Substitutions in a minibinder against a Comamonas DUF6471 protein

The target was a DUF6471 domain-containing protein from Comamonas.

Target sequence: MEPDWEDQARTIIRVELVRARVNYKELAWRFEQMGIQETAANLSNKVARGRFSFAFFLQCMTAIGVTVVDINGAVNGALLMKVPEGDN

Starting binder sequence: PTAAAIRDIRRHLRRLLDRHAPDKRNPRNQAIAPVAGTLVYREFERLARQGIRPTQAERHRIIDGIVAEVLEEFDINDEEAGLPGAARALQ

Predicted complex (target, then binder):
């Protein structure tokens, strides 16, 4: 079974936003404080695509205040949600 | 955690997601499952590293809380009404 890498990428950012209780309006405001112009709508779209640059990922983590990212959590969380075939 | 505990966690999480995020064609609901799964996995992994073995009731309360938090945050983003950071500070 091969992971959906774009889904894992977007999920990492979304998880950290949820944990920090940072919505996209707040994220956009924090980007502005870092000298980066982004609208909330554009940020949401970029995250949803899952094909953002690593620089954009770093901007998100910095804006949220995250210094350590658990990349295995998204993979293992996705596996937790999968059921064996034939089991619903 | 034991295999039985993992099965219980998956079953309870799926029940909650089927109840609160049923339409899988909705992009919001597609996003909720992996986010909730990740947070649930991280929390029980954290407890296991600390040697904590929660009962079934404790597991369900933890999962309930995580799912509620995820649903709330996604609802806020869906209802994005342009609340600026200054307005949030007033809350």
């Amino acid at each position: 079974m091969e992971p959906d890498w774009e889904d894992q990428a977007r999920t990492i950012i979304r998880v950290e936003l949820v944990r920090a209780r940072v919505n996209y309006k707040e994220l956009a405001w924090r980007f502005e404080q870092m000298g980066i112009q982004e609208t909330a709508a554009n940020l949401s779209n970029k995250v949803a695509r899952g094909r953002f640059s690593f620089a954009f990922f770093l901007q998100c983590m910095t804006a949220i205040g995250v210094t350590v990212v658990d990349i295995n959590g998204a993979v293992n969380g996705a596996l937790l949600m999968k059921v064996p075939e034939g089991d619903n | 955690p034991t295999a039985a505990a993992i099965r219980d966690i998956r079953r309870h999480l799926r029940r909650l997601l089927d109840r609160h995020a049923p339409d899988k064609r909705n992009p919001r609901n597609q996003a909720i499952a992996p986010v909730a799964g990740t947070l649930v996995y991280r929390e029980f992994e954290r407890l296991a590293r600390q040697g904590i073995r929660p009962t079934q009731a404790e597991r369900h309360r933890i999962i309930d809380g995580i799912v509620a938090e995820v649903l709330e945050e996604f609802d806020i983003n869906d209802e994005e009404a342009g609340l600026p950071g200054a307005a949030r500070a007033l809350q």

All structures and binding changes were computed predictions, not measurements.

1. Pro34 to Ala and Glu73 to Met, when placed in the starting binder, shifted predicted binding very favorably. In helix 2, Ala34 settled against target Thr11, which proline had only grazed. In helix 3, Met73 kept the glutamate's contacts with target Val18 and Arg21 and added Val22 and Asn23, although binder Glu72 lost its salt bridge to target Arg21. An uncharged, flexible side chain plausibly suited this valine-containing patch, but neither substitution was tested alone. This mutant became the parent.

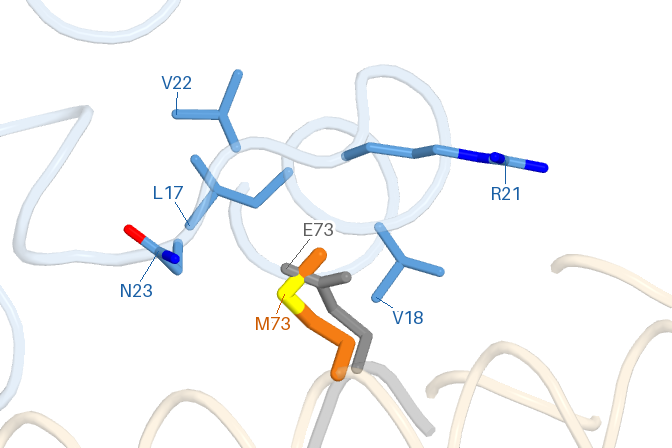
Glu73 to Met near target Leu17, Val18, Arg21, Val22 and Asn23, with the old side chain gray, the new one orange and target residues blue. Throughout, dashed lines are the polar contacts of just the one model drawn; the text follows the consensus of the predictions, so the two can differ.

2. The parent was modified through Ala34 to Leu and Ile76 to Arg, and its predicted affinity fell. Leu34 lay against target Ala78 instead of Thr11, while Arg76 in helix 3 scarcely reached target Asn23, where isoleucine had rested. Binder Asn77 also lost touch with that asparagine. Both larger side chains apparently fitted their original sites poorly, and the parent was kept.

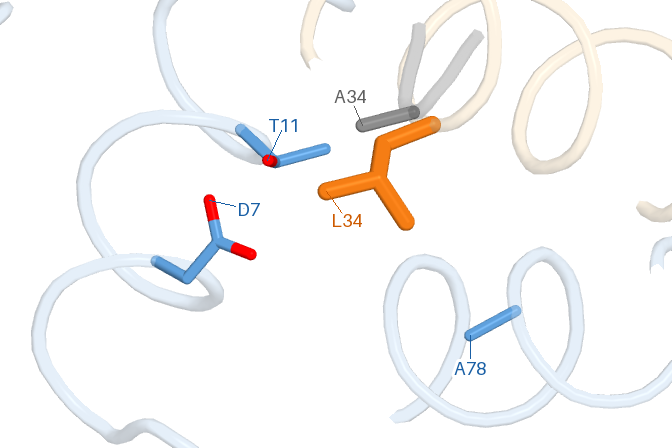
Ala34 to Leu, with target Asp7, Thr11 and Ala78.

3. Ala31 to Met with Glu69 to Gln was predicted to be a roughly neutral change. Met31 in helix 2 spread across target Arg10, Thr11 and Arg14. In helix 3, Gln69 replaced a salt bridge to target Arg21 with hydrogen bonds to that residue and the backbone of Val18 and Arg19. The new contacts may have offset the lost charge pair, but the mutant was not adopted.

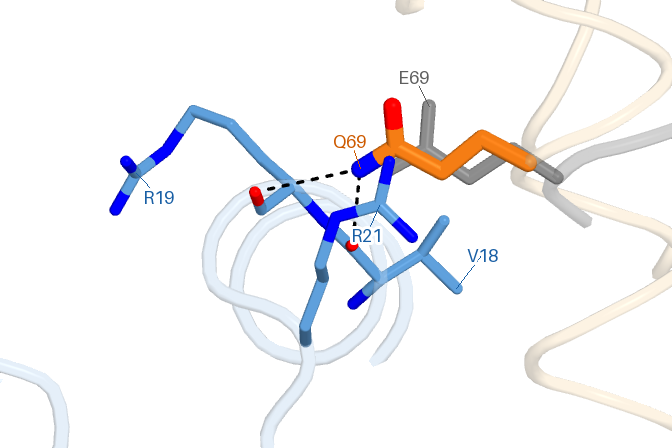
Glu69 to Gln, with target Val18, Arg19 and Arg21.

4. The effect of Ile6 to Arg and Gly37 to Ala on modelled binding was positive. Position 6 in helix 1 only brushed target Leu80 before and after, whereas the new methyl group of Ala37 rested on target Gly77. Alanine also favors a helix more than glycine does, which may have steadied helix 2, although the two contributions were not separated. This mutant became the parent.

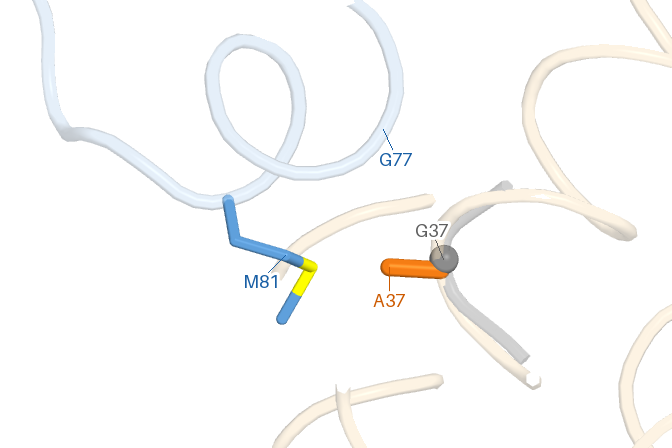
Gly37 to Ala, with target Gly77 and Met81.

5. In the mutant carrying Thr38 to Tyr and Asn77 to Thr, the binder's predicted hold was much weaker. Tyr38 in helix 2 kept the contacts with target Val15, Gly73 and Ala74, reached Thr11 and Ile12, and hydrogen-bonded to the Asp70 backbone. Thr77 in helix 3 lost the asparagine's hydrogen bond to the backbone of target Tyr24. That loss, or crowding by the ring, may have outweighed the added contacts. The parent stayed.

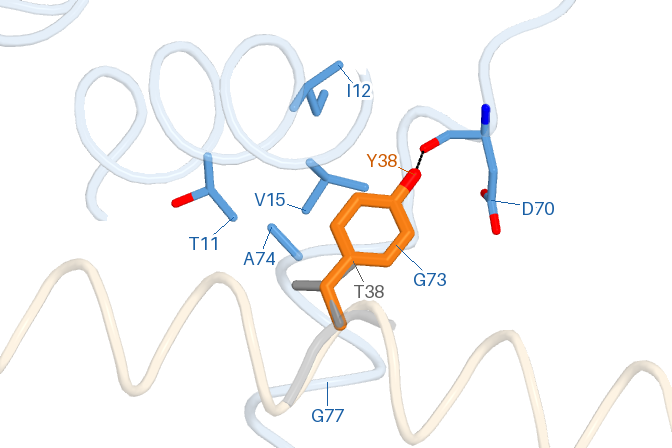
Thr38 to Tyr, with target Thr11, Ile12, Val15, Asp70, Gly73 and Ala74.

6. Arg10 to Val and Asn77 to Val, introduced into the parent, shifted computed binding very unfavorably. In helix 1, Arg10 had lain along target Met81 and Val83 and paired with Asp87; valine reached only Leu80 and Met81. Val77 touched target Asn23, but its nonpolar side chain could not hydrogen-bond to the Tyr24 backbone. Either lost polar interaction could have mattered, and both substitutions were dropped.

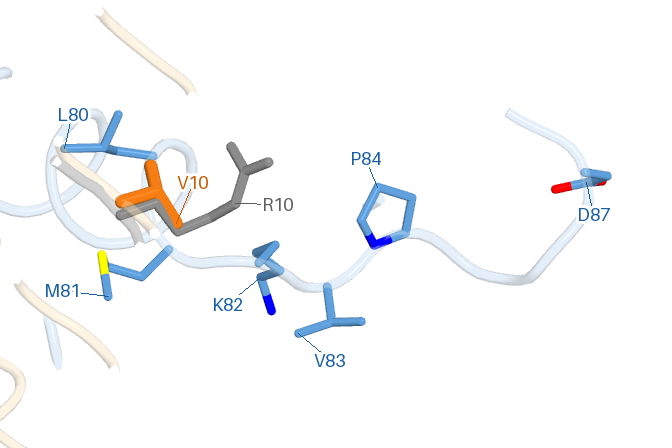
Arg10 to Val, with target Leu80, Met81, Val83 and Asp87.

7. With Thr38 to Asp and Glu69 to Phe, the binder's expected affinity fell. Asp38 gained a hydrogen bond to the backbone of target Ala74 but put a charge against nonpolar Val15, probably at a cost in shedding water. Binder Leu39 lost contact with target Val15 and Val18. Phe69 still touched target Val18 and Arg21 but could form no salt bridge. The parent was retained.

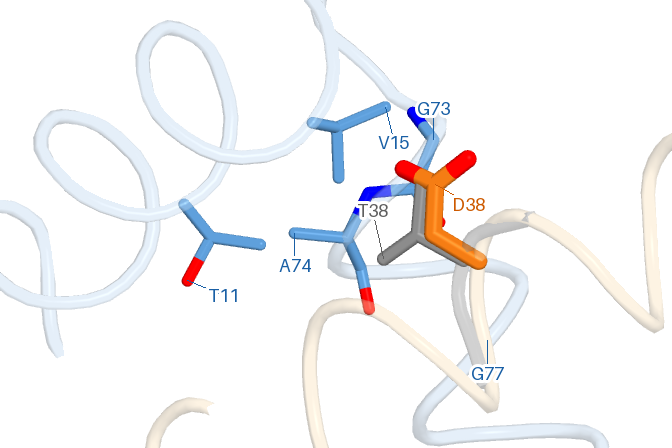
Thr38 to Asp, with target Val15, Gly73 and Ala74.

8. Leu13 to Asn with Glu80 to Arg was probably neutral, according to the prediction. Asn13 in helix 1 touched target Met81 as leucine had. Arg80 in helix 3 gave up the glutamate's hydrogen bond to target Asn23 and its contact with Lys25. Those interactions were perhaps dispensable, or were balanced by binder Ala37 and Val40 meeting target Met81. The parent remained in place.

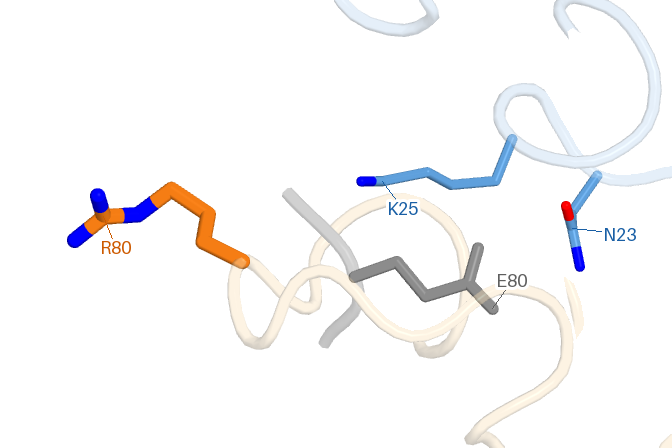
Glu80 to Arg, with target Asn23 and Lys25.

9. The computed effect of Ala31 to Lys and Arg42 to Asn on binding was strongly negative. Lys31 brought a positive charge close to target Arg14. In helix 2, Arg42 had formed a salt bridge with target Glu16 despite lying beside Arg19, while the shorter Asn42 hardly reached the target. Added repulsion and lost attraction were both plausible causes, and neither substitution was kept.

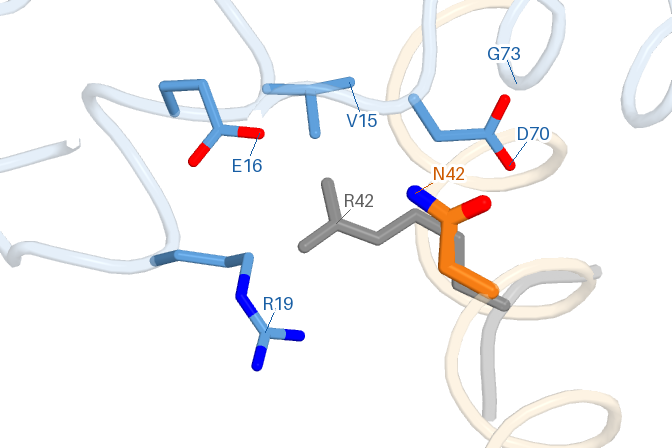
Arg42 to Asn, with target Val15, Glu16, Arg19, Asp70 and Gly73.

10. In the Arg10 to Asn and Glu80 to Lys mutant, the modelled grip on the target was far weaker. Asn10 touched target Leu80 in place of Met81, Val83 and Asp87. Lys80 made no lasting contact with the target. Because a similarly detached Arg80 had been tolerated in mutant 8, position 10 was the likelier cause, though it was not isolated. The parent stood.

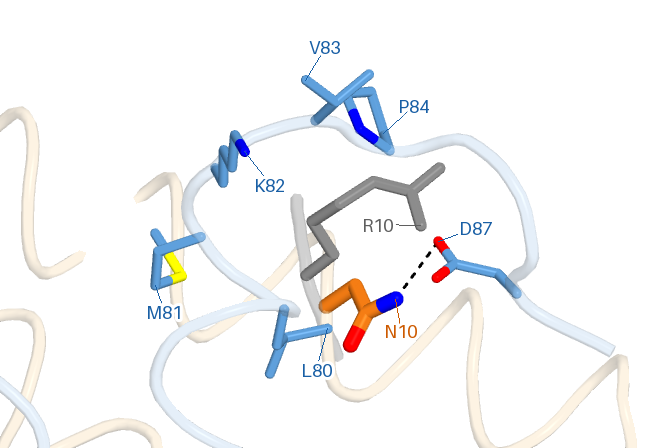
Arg10 to Asn, with target Leu80, Met81, Val83 and Asp87.

11. Val35 to Ile and Leu39 to Met, placed in helix 2 of the parent, left predicted binding about where it was. Ile35 kept target Arg14 and Val15 but lost Val18, and Met39 kept target Val15 and Val18 but lost Arg19. Both target valines thus still met nonpolar side chains, which may explain the tolerance. The substitutions were not carried forward.

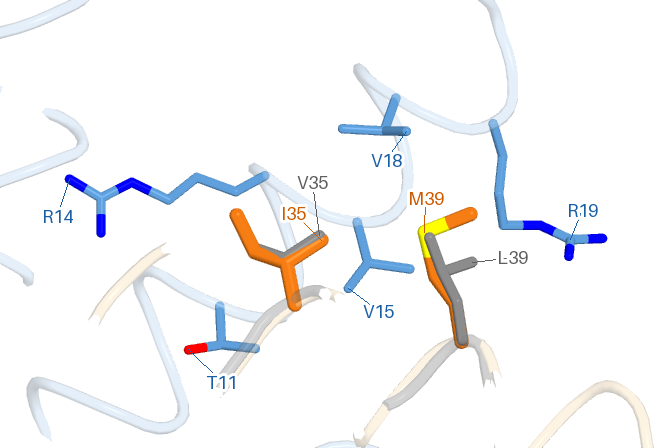
Val35 to Ile and Leu39 to Met, with target Arg14, Val15, Val18 and Arg19.

12. The binder was altered through Leu13 to Phe and Ala31 to Ile, and its computed affinity dropped. Phe13 stayed on target Met81, and Ile31 pressed against target Arg14, which alanine had only skimmed. In helix 3, binder Met73 lost target Val22 and binder Asn77 lost target Asn23. The extra bulk may have changed how the binder sat. The parent was kept.

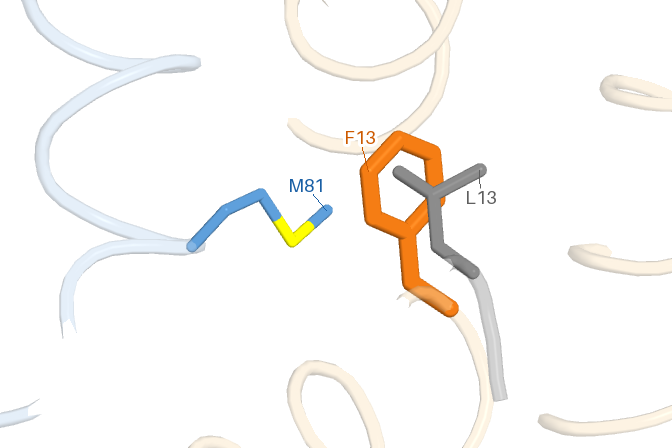
Leu13 to Phe, with target Met81.

13. Thr38 to Glu with Asn77 to Ser gave what was predicted to be a worse binder. The binder docked differently, with Glu38 leaving target Val15, Gly73 and Ala74 for a salt bridge with Arg19. Ser77 held neither target Asn23 nor Tyr24. The new charge pair apparently did not make up for the original fit, and the mutant was set aside.

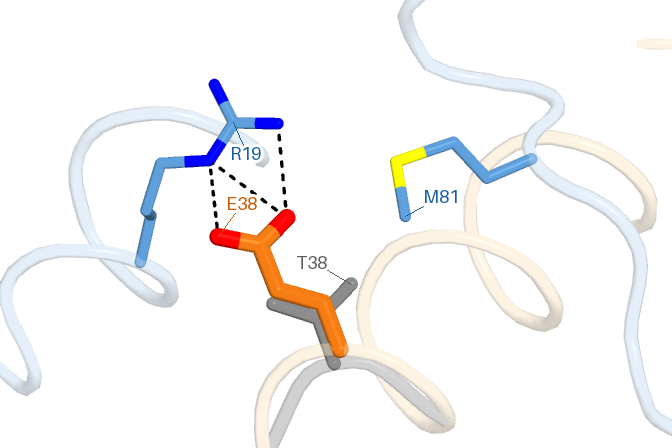
Thr38 to Glu, with the old binder laid onto the new pose beside target Arg19 and Met81.

14. The effect of Arg7 to Ile and Arg10 to Leu on predicted binding was negative. Both helix 1 arginines had formed salt bridges with target Asp87. Ile7 had no stable partner, while Leu10 preserved the contacts with target Met81 and Val83. This suggested that nonpolar contact alone could not replace the polar interactions of this helix. The parent was unchanged.

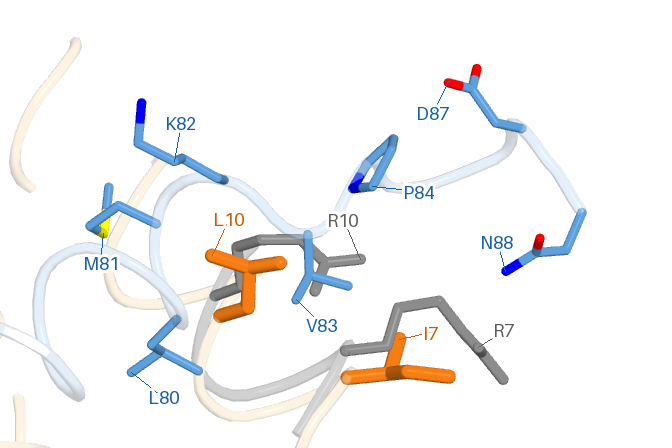
Arg7 to Ile and Arg10 to Leu, with target Met81, Val83 and Asp87.

15. In the mutant with Thr38 to Val and Glu69 to Gln, the expected hold on the target was essentially unchanged. Valine, close to threonine in shape, met the same target residues, Val15, Gly73 and Ala74. Gln69 again lost the salt bridge to target Arg21 and hydrogen-bonded to the Val18 backbone. Compact size and lack of charge seemed more important at position 38 than the hydroxyl. The parent stayed.

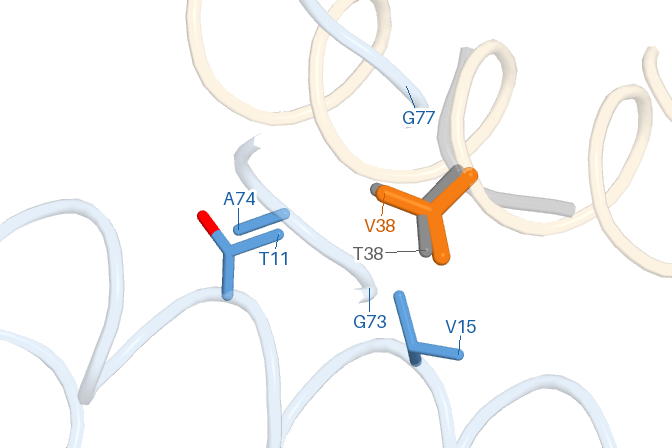
Thr38 to Val, with target Val15, Gly73 and Ala74.

16. Arg10 to Ser and Glu80 to Asp, when put into the parent, left modelled binding much as it was. Ser10 lost the salt bridge to target Asp87 but hydrogen-bonded to the Leu80 backbone, and binder Arg14 gained a hydrogen bond to the backbone of target Val83. Asp80 kept target Lys25 but lost the bond to Asn23. The new backbone bonds, not gained in the Val10, Asn10 or Leu10 mutants, may have compensated. The mutant was not adopted.

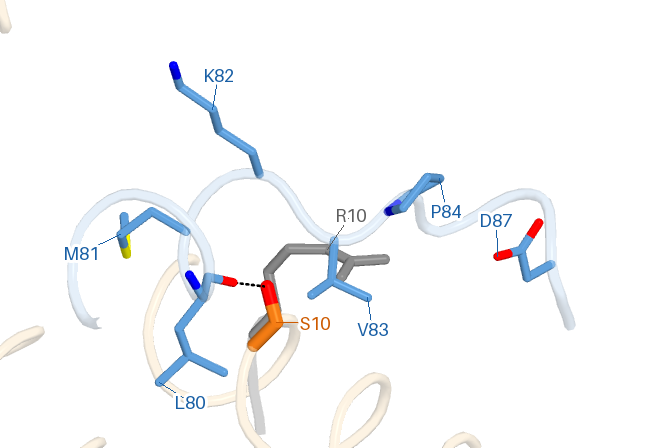
Arg10 to Ser, with target Leu80, Met81, Val83 and Asp87.

17. After Ala31 to Ile and Glu80 to Gln, the binder's predicted affinity fell sharply. Ile31 again leaned on target Arg14, and Gln80 exchanged a hydrogen bond to target Asn23 for one to the Lys25 backbone. These modest changes did not explain so large a loss, although Ile31 had also appeared in the unfavorable mutant 12. The parent was retained.

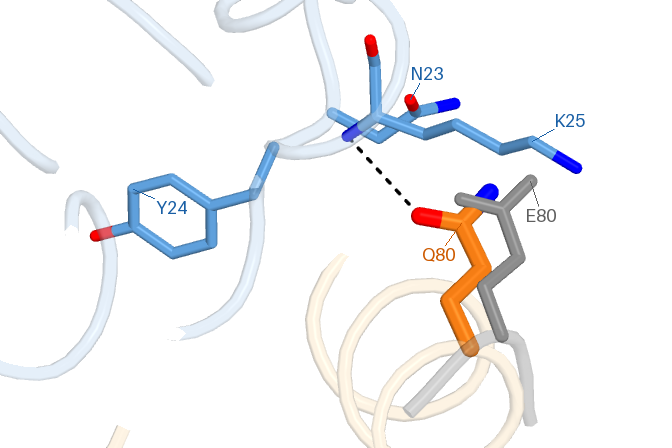
Glu80 to Gln, with target Asn23, Tyr24 and Lys25.

18. Ala37 to Tyr with Met73 to Leu probably made a worse binder, by the prediction. Tyr37 kept target Gly77 and added Met81, while binder Ile9 lost target Leu80. Leu73 kept target Val18, Val22 and Asn23 but traded Arg21 for Leu17. The ring may have been too large for so close an approach, or branched leucine less adaptable than methionine. Neither substitution was kept.

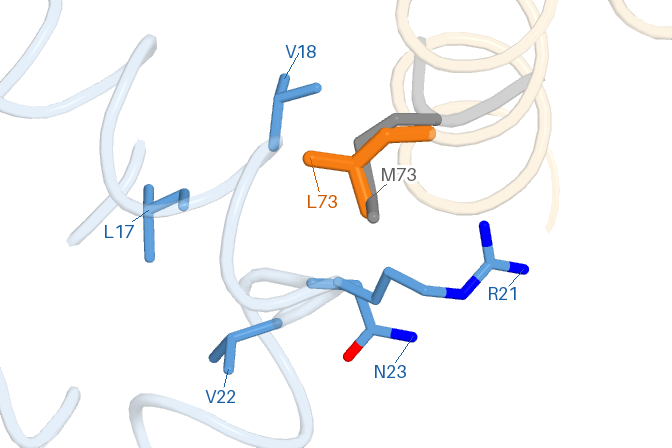
Met73 to Leu, with target Leu17, Val18, Arg21, Val22 and Asn23.

The best design overall was mutant 4, which combined Ile6 to Arg, Pro34 to Ala, Gly37 to Ala and Glu73 to Met. It was predicted to bind far better than the starting design, with a confidently modelled interface.

Final binder sequence: PTAAARRDIRRHLRRLLDRHAPDKRNPRNQAIAAVAATLVYREFERLARQGIRPTQAERHRIIDGIVAEVLEMFDINDEEAGLPGAARALQ

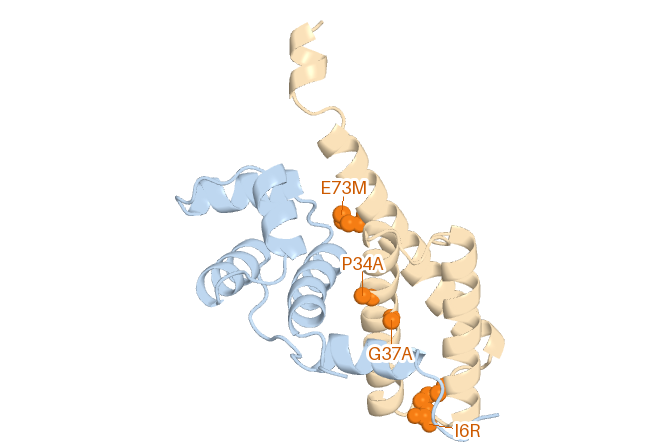
The final complex, with the target pale blue, the binder pale orange and the side chains that differ from the start as orange spheres.

Because substitutions came in pairs, the preferences at single positions remained inferences. In helix 2, the predictions favored alanine at binder positions 34 and 37, facing target Thr11 and Gly77, and a compact, uncharged threonine or valine at 38, against target Val15, Gly73 and Ala74. Nonpolar side chains at 35 and 39 covered target Val15 and Val18. Binder Arg42 paired with target Glu16, and binder Tyr41, never varied, hydrogen-bonded to target Asn76.

In helix 3, the predictions favored methionine at 73, over target Val18 and Val22, and asparagine at 77, bonded to the backbone of target Tyr24. Position 69 accepted glutamate or glutamine beside target Arg21. Helix 1 lay against target Leu80 and Met81 and seemed to need polar links too, either from Arg7 and Arg10 to target Asp87 or with Ser10 bonding to the target backbone. Results at binder position 80 were mixed, leaving glutamate or aspartate as the cautious choice.

The predictions argued against bulky residues at binder positions 34, 37 and 38, negative charge at 38, lysine or isoleucine at 31, and the replacement of Arg42 or Asn77. They tended to favor a close fit with polar partners preserved over larger side chains that merely touched more of the target.